# Redesigning a minibinder for a uracil-DNA glycosylase-like protein

The target is a uracil-DNA glycosylase-like domain-containing protein from Bradyrhizobium, possibly just one domain of it.

Target sequence: MSRRTSVLFLGPCRKYDPATERPFPAFSPSSRSGKFLRGAIEAAGLPKTVSITFDNVIPRALFDKQGRERYPTCAELVDELERHALWKLANSDVVIGLSSIVGDALIRVSNARSAAGDKSGPRVMRLEHPSFIMRRPLRERTDYIRRLSDCVERVALRASLA

Its site comprises two helical stretches, roughly R32 to A44 and L138 to R146, and adjoining loops. The binder, 78 residues long, meets it mainly through four strands.

Starting binder: MTLEEKAKKIAKIVADELGNGKVFIRPGEDDSLDVMIRSKKGWVFYELFKDDKVDLLGTTLDDPEELKERLEKLAKNI

Predicted structure:
């Protein structure tokens, strides 16, 4: 049995890179928050039976009417998931929503699909977005790393039992 | 001395304090180095810059502010 458990770390939308005038890749290793998240995952020591991917619900940066970068609403996330991004969920065994609004959107979509008789879908977990944590005192980063490690260990344990 | 040589010296000191921590050093994007130290007793991840500044990205140790101060002192004194 060499089946790998697929885990998707899913953010709300891509961050704008003003230097290139283009969106960053999802959780770029060149960004502070991307470095942090990827480093914390490496520290957790994932087994070879788990594969990890990073993505965002919305594949672009979002701006308000004043041209300032903004987060999507839960409604915008639900709409995007239902119209364009359901395949990301279908291709994953576990989805870790990175923020409360991504987590809420994933639960709403999961509940709607279950109510329609579709029980197929990933296990949904939630963690804070790393960019939010990086703006908090350093002690909160330590707590986040521990929660992330526990989350990853639970995924690894589930994979080994399957 | 080069930034890489400085990073290795600092990382060895920290790794020894953690009880034979495993050190990983890789290039950062801004002529900096990402340094990760992993052991059973803890995990430390920071970025070291040419001007001896340290950005403590994360750690599992109990007092991350003390760790940041120590890393900065090491960077300036080595």
């Amino acid at each position: 049995m060499s089946r790998r458990t697929s885990v998707l770390f899913l953010g709300p939308c891509r961050k704008y890179d003003p230097a290139t005038e283009r969106p960053f890749p999802a959780f770029s290793p060149s960004s502070r928050s991307g470095k942090f998240l990827r480093g914390a995952i490496e520290a957790a020591g994932l087994p070879k039976t788990v594969s990890i991917t990073f993505d965002n619900v919305i594949p672009r940066a979002l701006f308000d009417k004043q041209g300032r970068e903004r987060y999507p609403t839960c409604a915008e996330l639900v709409d995007e998931l239902e119209r364009h991004a359901l395949w990301k969920l279908a291709n994953s065994d576990v989805v870790i929503g990175l923020s409360s609004i991504v987590g809420d959107a994933l639960i709403r979509v999961s509940n709607a699909r279950s109510a329609a008789g579709d029980k197929s879908g990933p296990r949904v977990m939630r963690l804070e977005h790393p960019s939010f944590i990086m703006r908090r005192p350093l002690r909160e980063r330590t707590d986040y790393i521990r929660r992330l490690s526990d989350c990853v260990e639970r995924v690894a344990l589930r994979a080994s039992l399957a | 001395m080069t930034l890489e040589e400085k990073a290795k010296k600092i990382a060895k000191i920290v790794a020894d304090e953690l009880g034979n921590g495993k050190v990983f050093i890789r290039p950062g994007e801004d002529d900096s180095l990402d340094v990760m130290i992993r052991s059973k007793k803890g995990w430390v991840f920071y970025e070291l810059f040419k001007d001896d500044k340290v950005d403590l990205l994360g750690t599992t140790l109990d007092d991350p502010e003390e760790l940041k101060e120590r890393l900065e002192k090491l960077a300036k004194n080595i």

All structures and binding changes here come from computer modelling of the interface, not from experiment. Each step alters the best design so far and is compared with it.

## Step 1: L57E + L61I

Binder L57, on strand 4, makes a backbone hydrogen bond to target R141, while loop residue L61 grazes target T142. How do glutamate and isoleucine fare?

Prediction: The variant is a poorer predicted binder and is dropped. It has no reliable pose, so the cause is unclear.

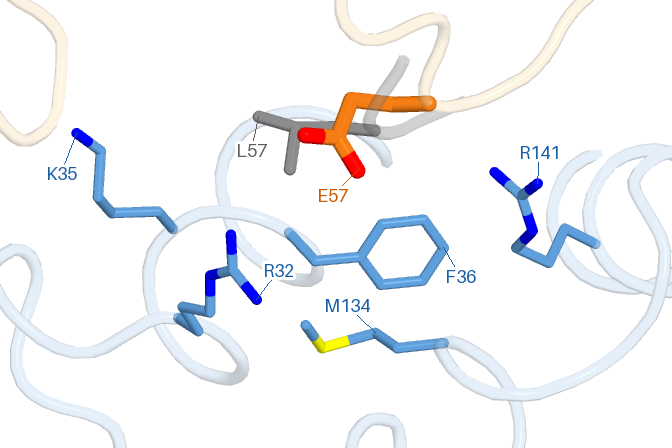
L57E near target F36 and R141, with the old side chain gray, the new one orange and target residues blue. Dashes in these pictures mark polar contacts in a single prediction; the discussion ignores those that don't recur across predictions.

## Step 2: D34N + L61P + P64I

Binder D34, on strand 2, salt-bridges target K35. L61 grazes target T142, and P64, in helix 2, rests on target L138 and R139. What does replacing them do?

Prediction: It is expected to reduce affinity and is not kept. Placement becomes uncertain, perhaps because proline constrains the loop.

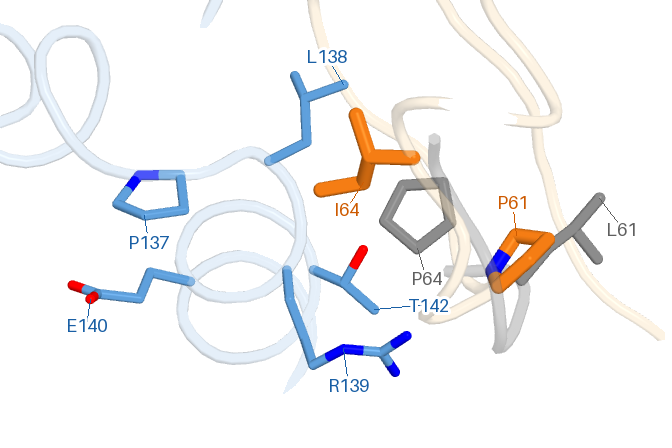
P64I and L61P overlaid on the earlier pose, near target L138, R139 and T142.

## Step 3: L61Y + E65D

Binder L61 skims target T142, and E65, in helix 2, leans on target L138. What if the first grows and the second shortens?

Prediction: The predicted effect is negative, and the start stays. No dependable pose emerges to show which change matters.

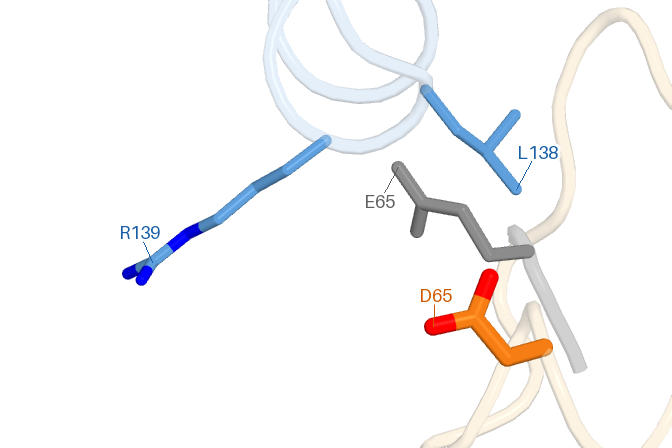
E65D near target L138 and R139.

## Step 4: R38G + E47W

Binder R38, on strand 2, touches target A43 and hydrogen-bonds to its backbone. E47, on strand 3, salt-bridges target K35. Can glycine and tryptophan substitute?

Prediction: The pair is expected to hurt and is discarded. Docking is uncertain, possibly because neither replacement can supply the original polar contact.

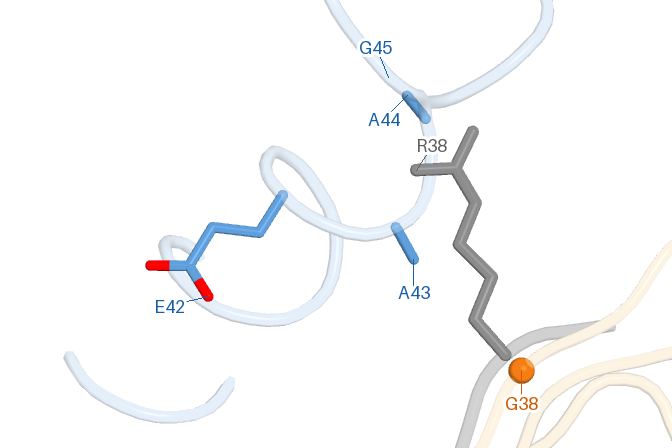
R38G overlaid on the earlier pose, near target E42 and A43.

## Step 5: D55Q + P64W

Binder D55, on strand 4, pairs with target R32, and P64 lies against target L138 and R139. What follows from a neutral amide and a large ring?

Prediction: Affinity is expected to fall, so neither stays. The pose is unresolved; lost charge or added bulk could be responsible.

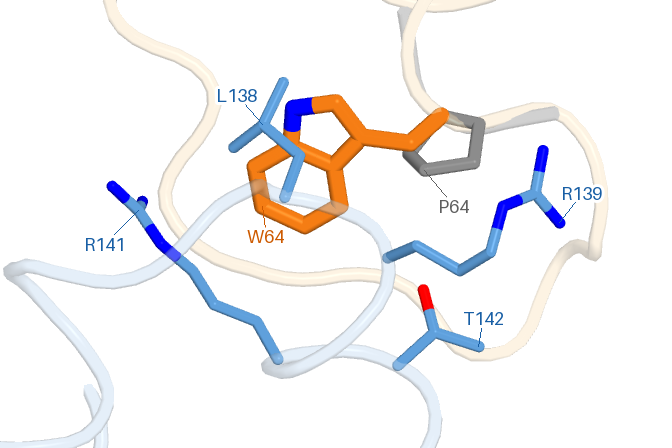
P64W overlaid on the earlier pose, near target L138 and R139.

## Step 6: W43Y + F45W + K68V

On binder strand 3, W43 covers target G39, A43 and I145, and F45 also meets G39. K68, in helix 2, touches target L138. How does this trio fare?

Prediction: It gives a poorer predicted binder with no settled pose, and is dropped. Tryptophan may be too large at position 45.

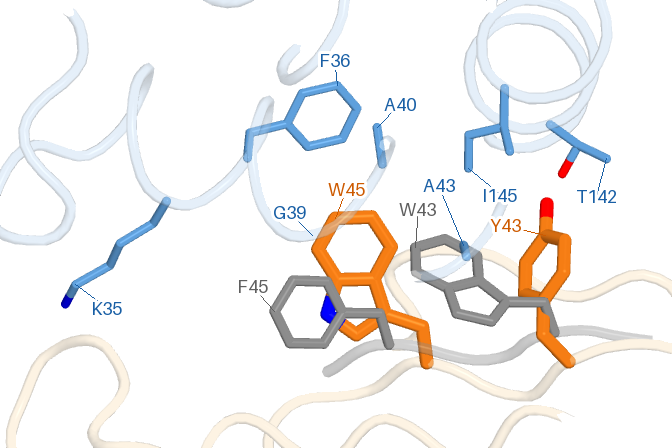
W43Y and F45W near target G39, A43 and I145.

## Step 7: F45N + T60I + L61A

Binder F45 sits on target G39. In the binder's loop, T60 makes a backbone hydrogen bond to target R146, and L61 brushes target T142. What do these replacements bring?

Prediction: They are expected to hurt and are set aside. No convincing pose forms, perhaps because asparagine cannot cover the helix as a ring does.

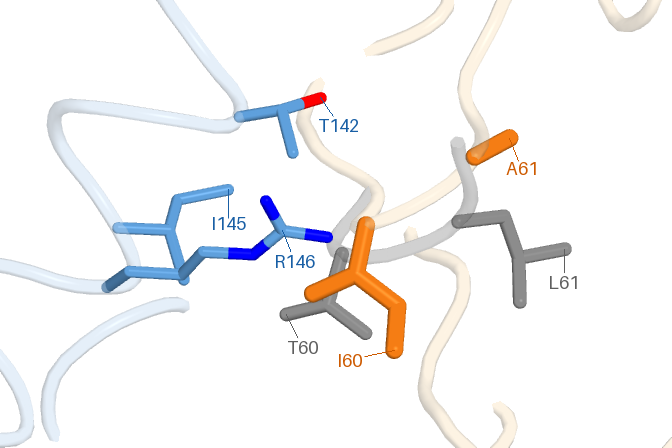
T60I and L61A overlaid on the earlier pose, near target T142 and R146.

## Step 8: E29D + T59Q

Binder loop residue E29 touches target S30, and T59, on strand 4, makes a backbone hydrogen bond to target T142. Do other polar residues serve?

Prediction: The predicted effect is negative, leaving the start in place. Placement is unreliable, and losing strand-friendly threonine may contribute.

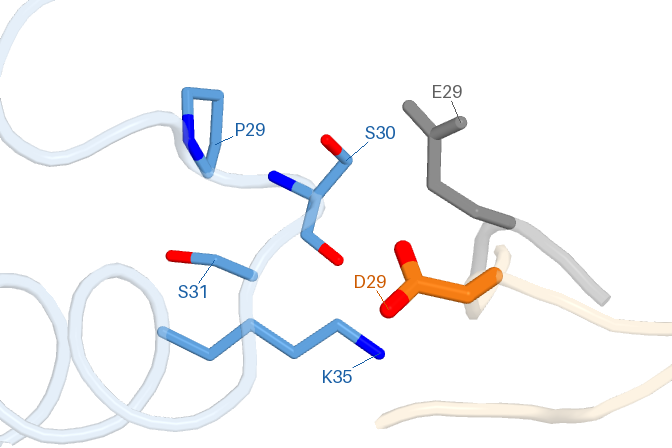
E29D overlaid on the earlier pose, near target S30 and K35.

## Step 9: W43F + V44L

Binder W43 spans target G39, A43 and I145, while its neighbour V44 has no lasting target contact. What happens with a smaller ring and a longer neighbour?

Prediction: This is a far better predicted binder, and both changes carry forward. The pose shifts, placing F43 on target A43, T142 and I145; L44 still makes no steady contact. Binder F24 gains target E42, while D34 loses its salt bridge. The smaller ring may seat better between the helices, though leucine could contribute indirectly.

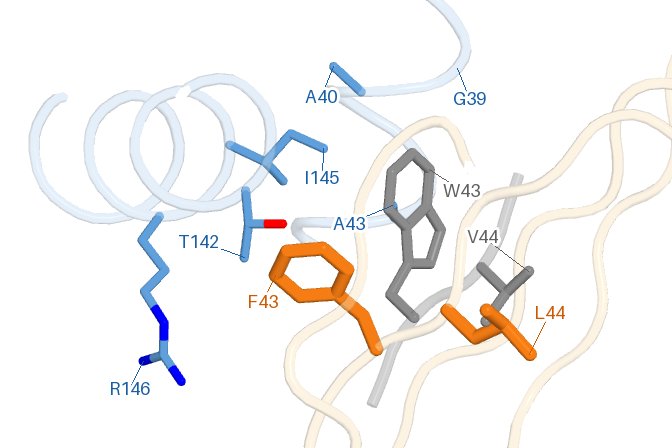
W43F and V44L near target A43, T142 and I145.

## Step 10: D34L + F45Y + L57E

Binder D34 now only grazes target K35, F45 lies on target F36, G39, A40 and A43, and L57 keeps its backbone bond to target R141. What does changing all three do?

Prediction: It is expected to reduce affinity sharply and is discarded. The pose is uncertain; a hydroxyl and a charge may suit the nonpolar surroundings of target F36 poorly.

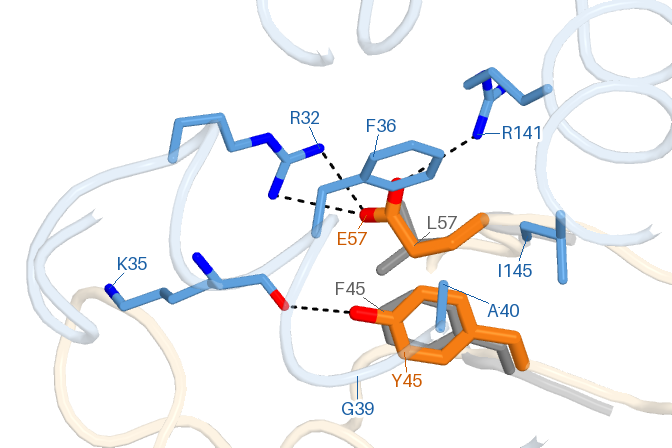
F45Y and L57E near target F36, G39 and R141.

## Step 11: F24N + R26H + L57G

On binder strand 1, F24 rests on target E42 and R26 skims it. L57 bonds through its backbone to target R141. How do smaller residues fare?

Prediction: The predicted effect is strongly negative, and none is kept. No firm pose appears, possibly because packing is lost and glycine loosens strand 4.

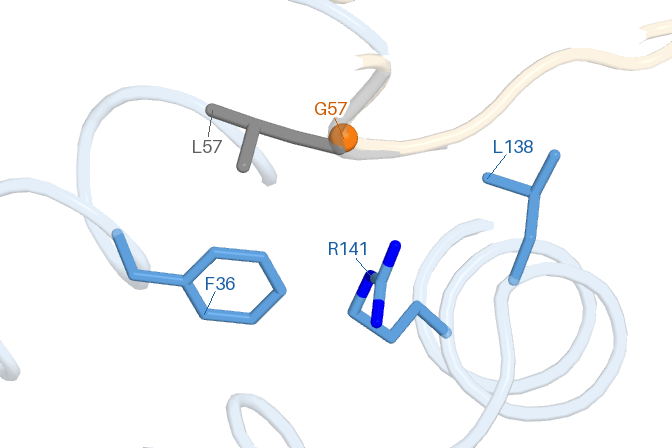
L57G overlaid on the earlier pose, near target F36 and R141.

## Step 12: G28F + T59A

Binder G28, on strand 1, and T59 make backbone hydrogen bonds to target K35 and T142, respectively. What if one gains a ring and the other is trimmed?

Prediction: The result is a much poorer predicted binder and is dropped. Both bonds survive and F28 adds packing on target R32 and K35, though binder E29 leaves R32 and F45 leaves target A43. These contacts do not readily explain the decline; alanine may weaken strand 4.

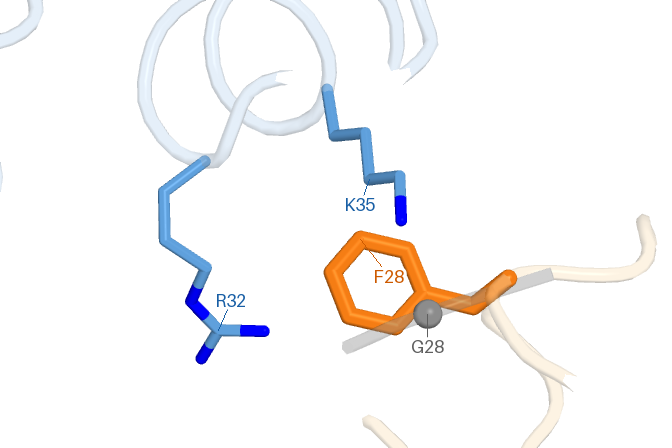
G28F near target R32 and K35.

## Step 13: E29R + F43L + L57A

Binder E29 touches target R32, F43 covers target A43, T142 and I145, and L57 has its backbone bond to target R141. What comes of reversing a charge and shrinking two hydrophobes?

Prediction: This is expected to hurt badly and is not kept. Placement is unclear, with charge repulsion and reduced packing both plausible causes.

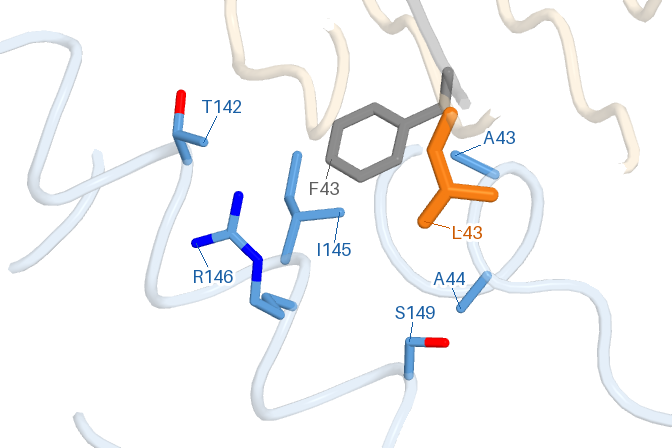
F43L near target A43, T142 and I145.

## Step 14: L56V + L57F

Both binder leucines make backbone hydrogen bonds to target R141, and L56 also touches target L138. Are other hydrophobes interchangeable here?

Prediction: Affinity is expected to drop steeply, so the leucines stay. No trustworthy pose remains, hinting that shape matters as well as hydrophobicity.

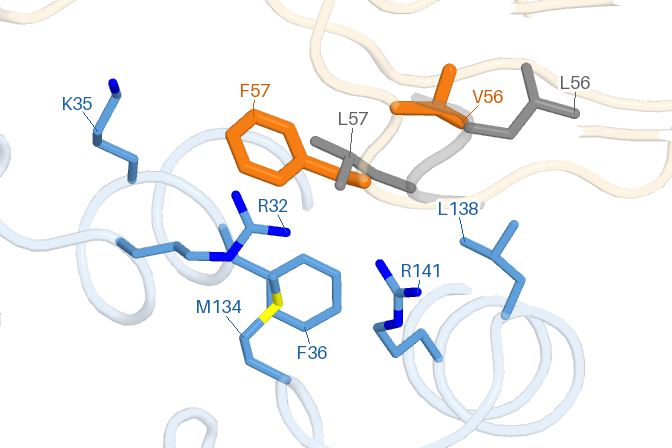
L56V and L57F near target F36, L138 and R141.

## Step 15: F24Y + M36S + F43W

Binder F24 meets target E42, and M36, on strand 2, covers target G39, E42 and A43. F43 contacts target A43, T142 and I145. What do two hydroxyls and a restored tryptophan do?

Prediction: The predicted effect is heavily negative, and the variant is discarded. Its pose is unresolved; serine may cover too little, or tryptophan may fit less well.

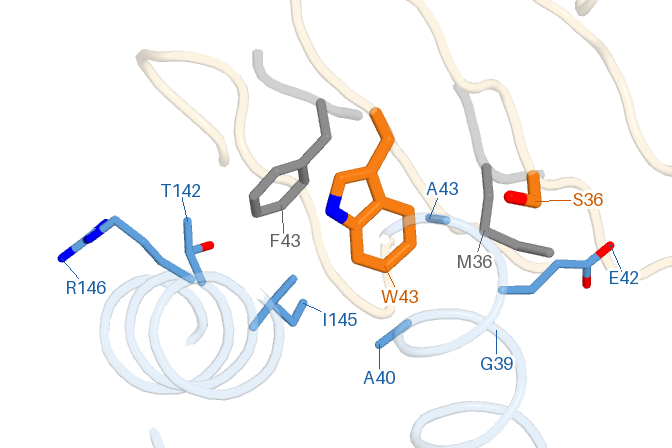
F43W and M36S near target G39, A43 and I145.

## Step 16: R26M + G28F + D34F

Binder R26 and D34 only brush target E42 and K35, respectively, while G28 makes a backbone bond to K35. How do hydrophobic replacements fare?

Prediction: They are expected to enhance affinity greatly, and all carry forward. M26 lies on target K35 and R38, F28 on target S30, S31, R32 and K35, and F34 on R32 and K35. Binder P27 gains a backbone bond to K35, E47 salt-bridges R32, and L57 reaches target F36.

Lysine and arginine have long hydrocarbon stems, which the new side chains probably cover. No single change can take the credit, and G28F also appeared in the unfavorable step 12.

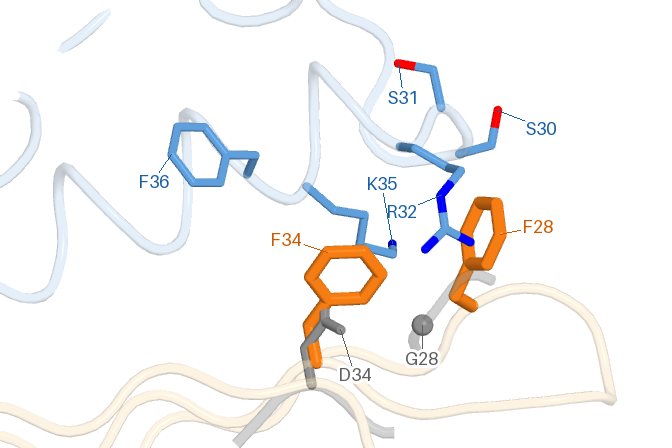
G28F and D34F near target S30, S31, R32 and K35.

## Step 17: F24V + E47D

Binder F24 rests on target E42, and E47 pairs with target R32. What if both are shortened?

Prediction: This poorer predicted binder is not kept. The pose shifts, V24 loses steady contact, and D47 pairs with target K35 instead. Binder M26 and P27 lose K35, and F34 loses R32, suggesting that the longer side chains help hold this cluster in position.

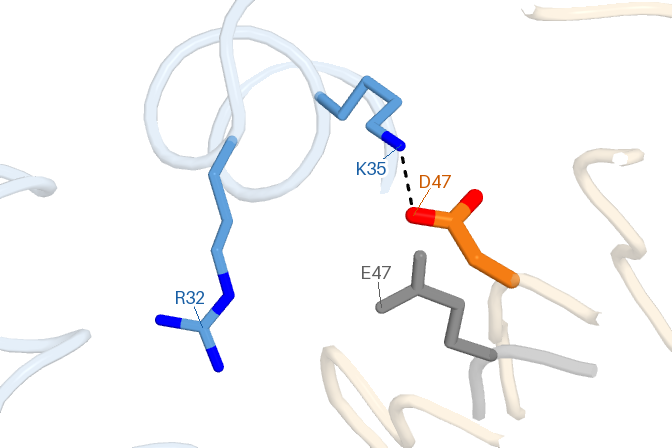
E47D near target R32 and K35.

## What the target wants from a binder

The best design overall comes from step 16 and carries R26M + G28F + D34F + W43F + V44L. It is a far better predicted binder than the start, with a confidently modelled interface.

Final binder: MTLEEKAKKIAKIVADELGNGKVFIMPFEDDSLFVMIRSKKGFLFYELFKDDKVDLLGTTLDDPEELKERLEKLAKNI

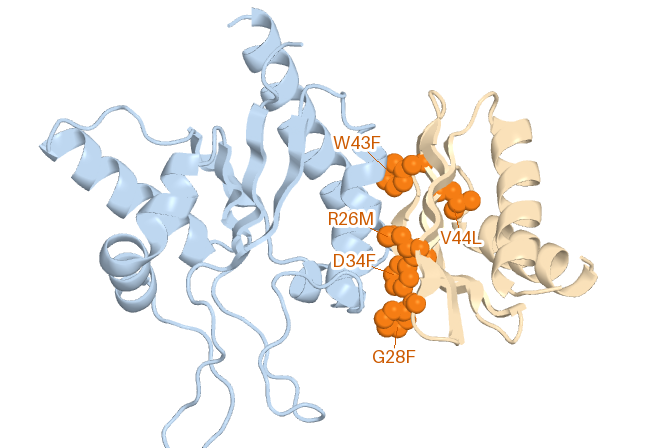
The final complex, with the target pale blue, the binder pale orange and side chains that differ from the start as orange spheres.

The predictions favor hydrophobic cover around target R32 and K35, supplied by binder M26, F28 and F34, with E47 as a charge partner for R32. They favor phenylalanine at binder 43, against target T142 and I145; at 45, over target F36 and G39; and at 24, against target E42. Binder M36 and R38 cover target A43. On strand 4, L56 and L57 pack against the target and make backbone bonds to its R141, while T59 does so to its T142.

The predictions disfavor combinations that replace those leucines or T59, put other rings at binder 43 or 45, or shorten F24 and E47. Since every step changes several residues, these preferences are inferences from combinations.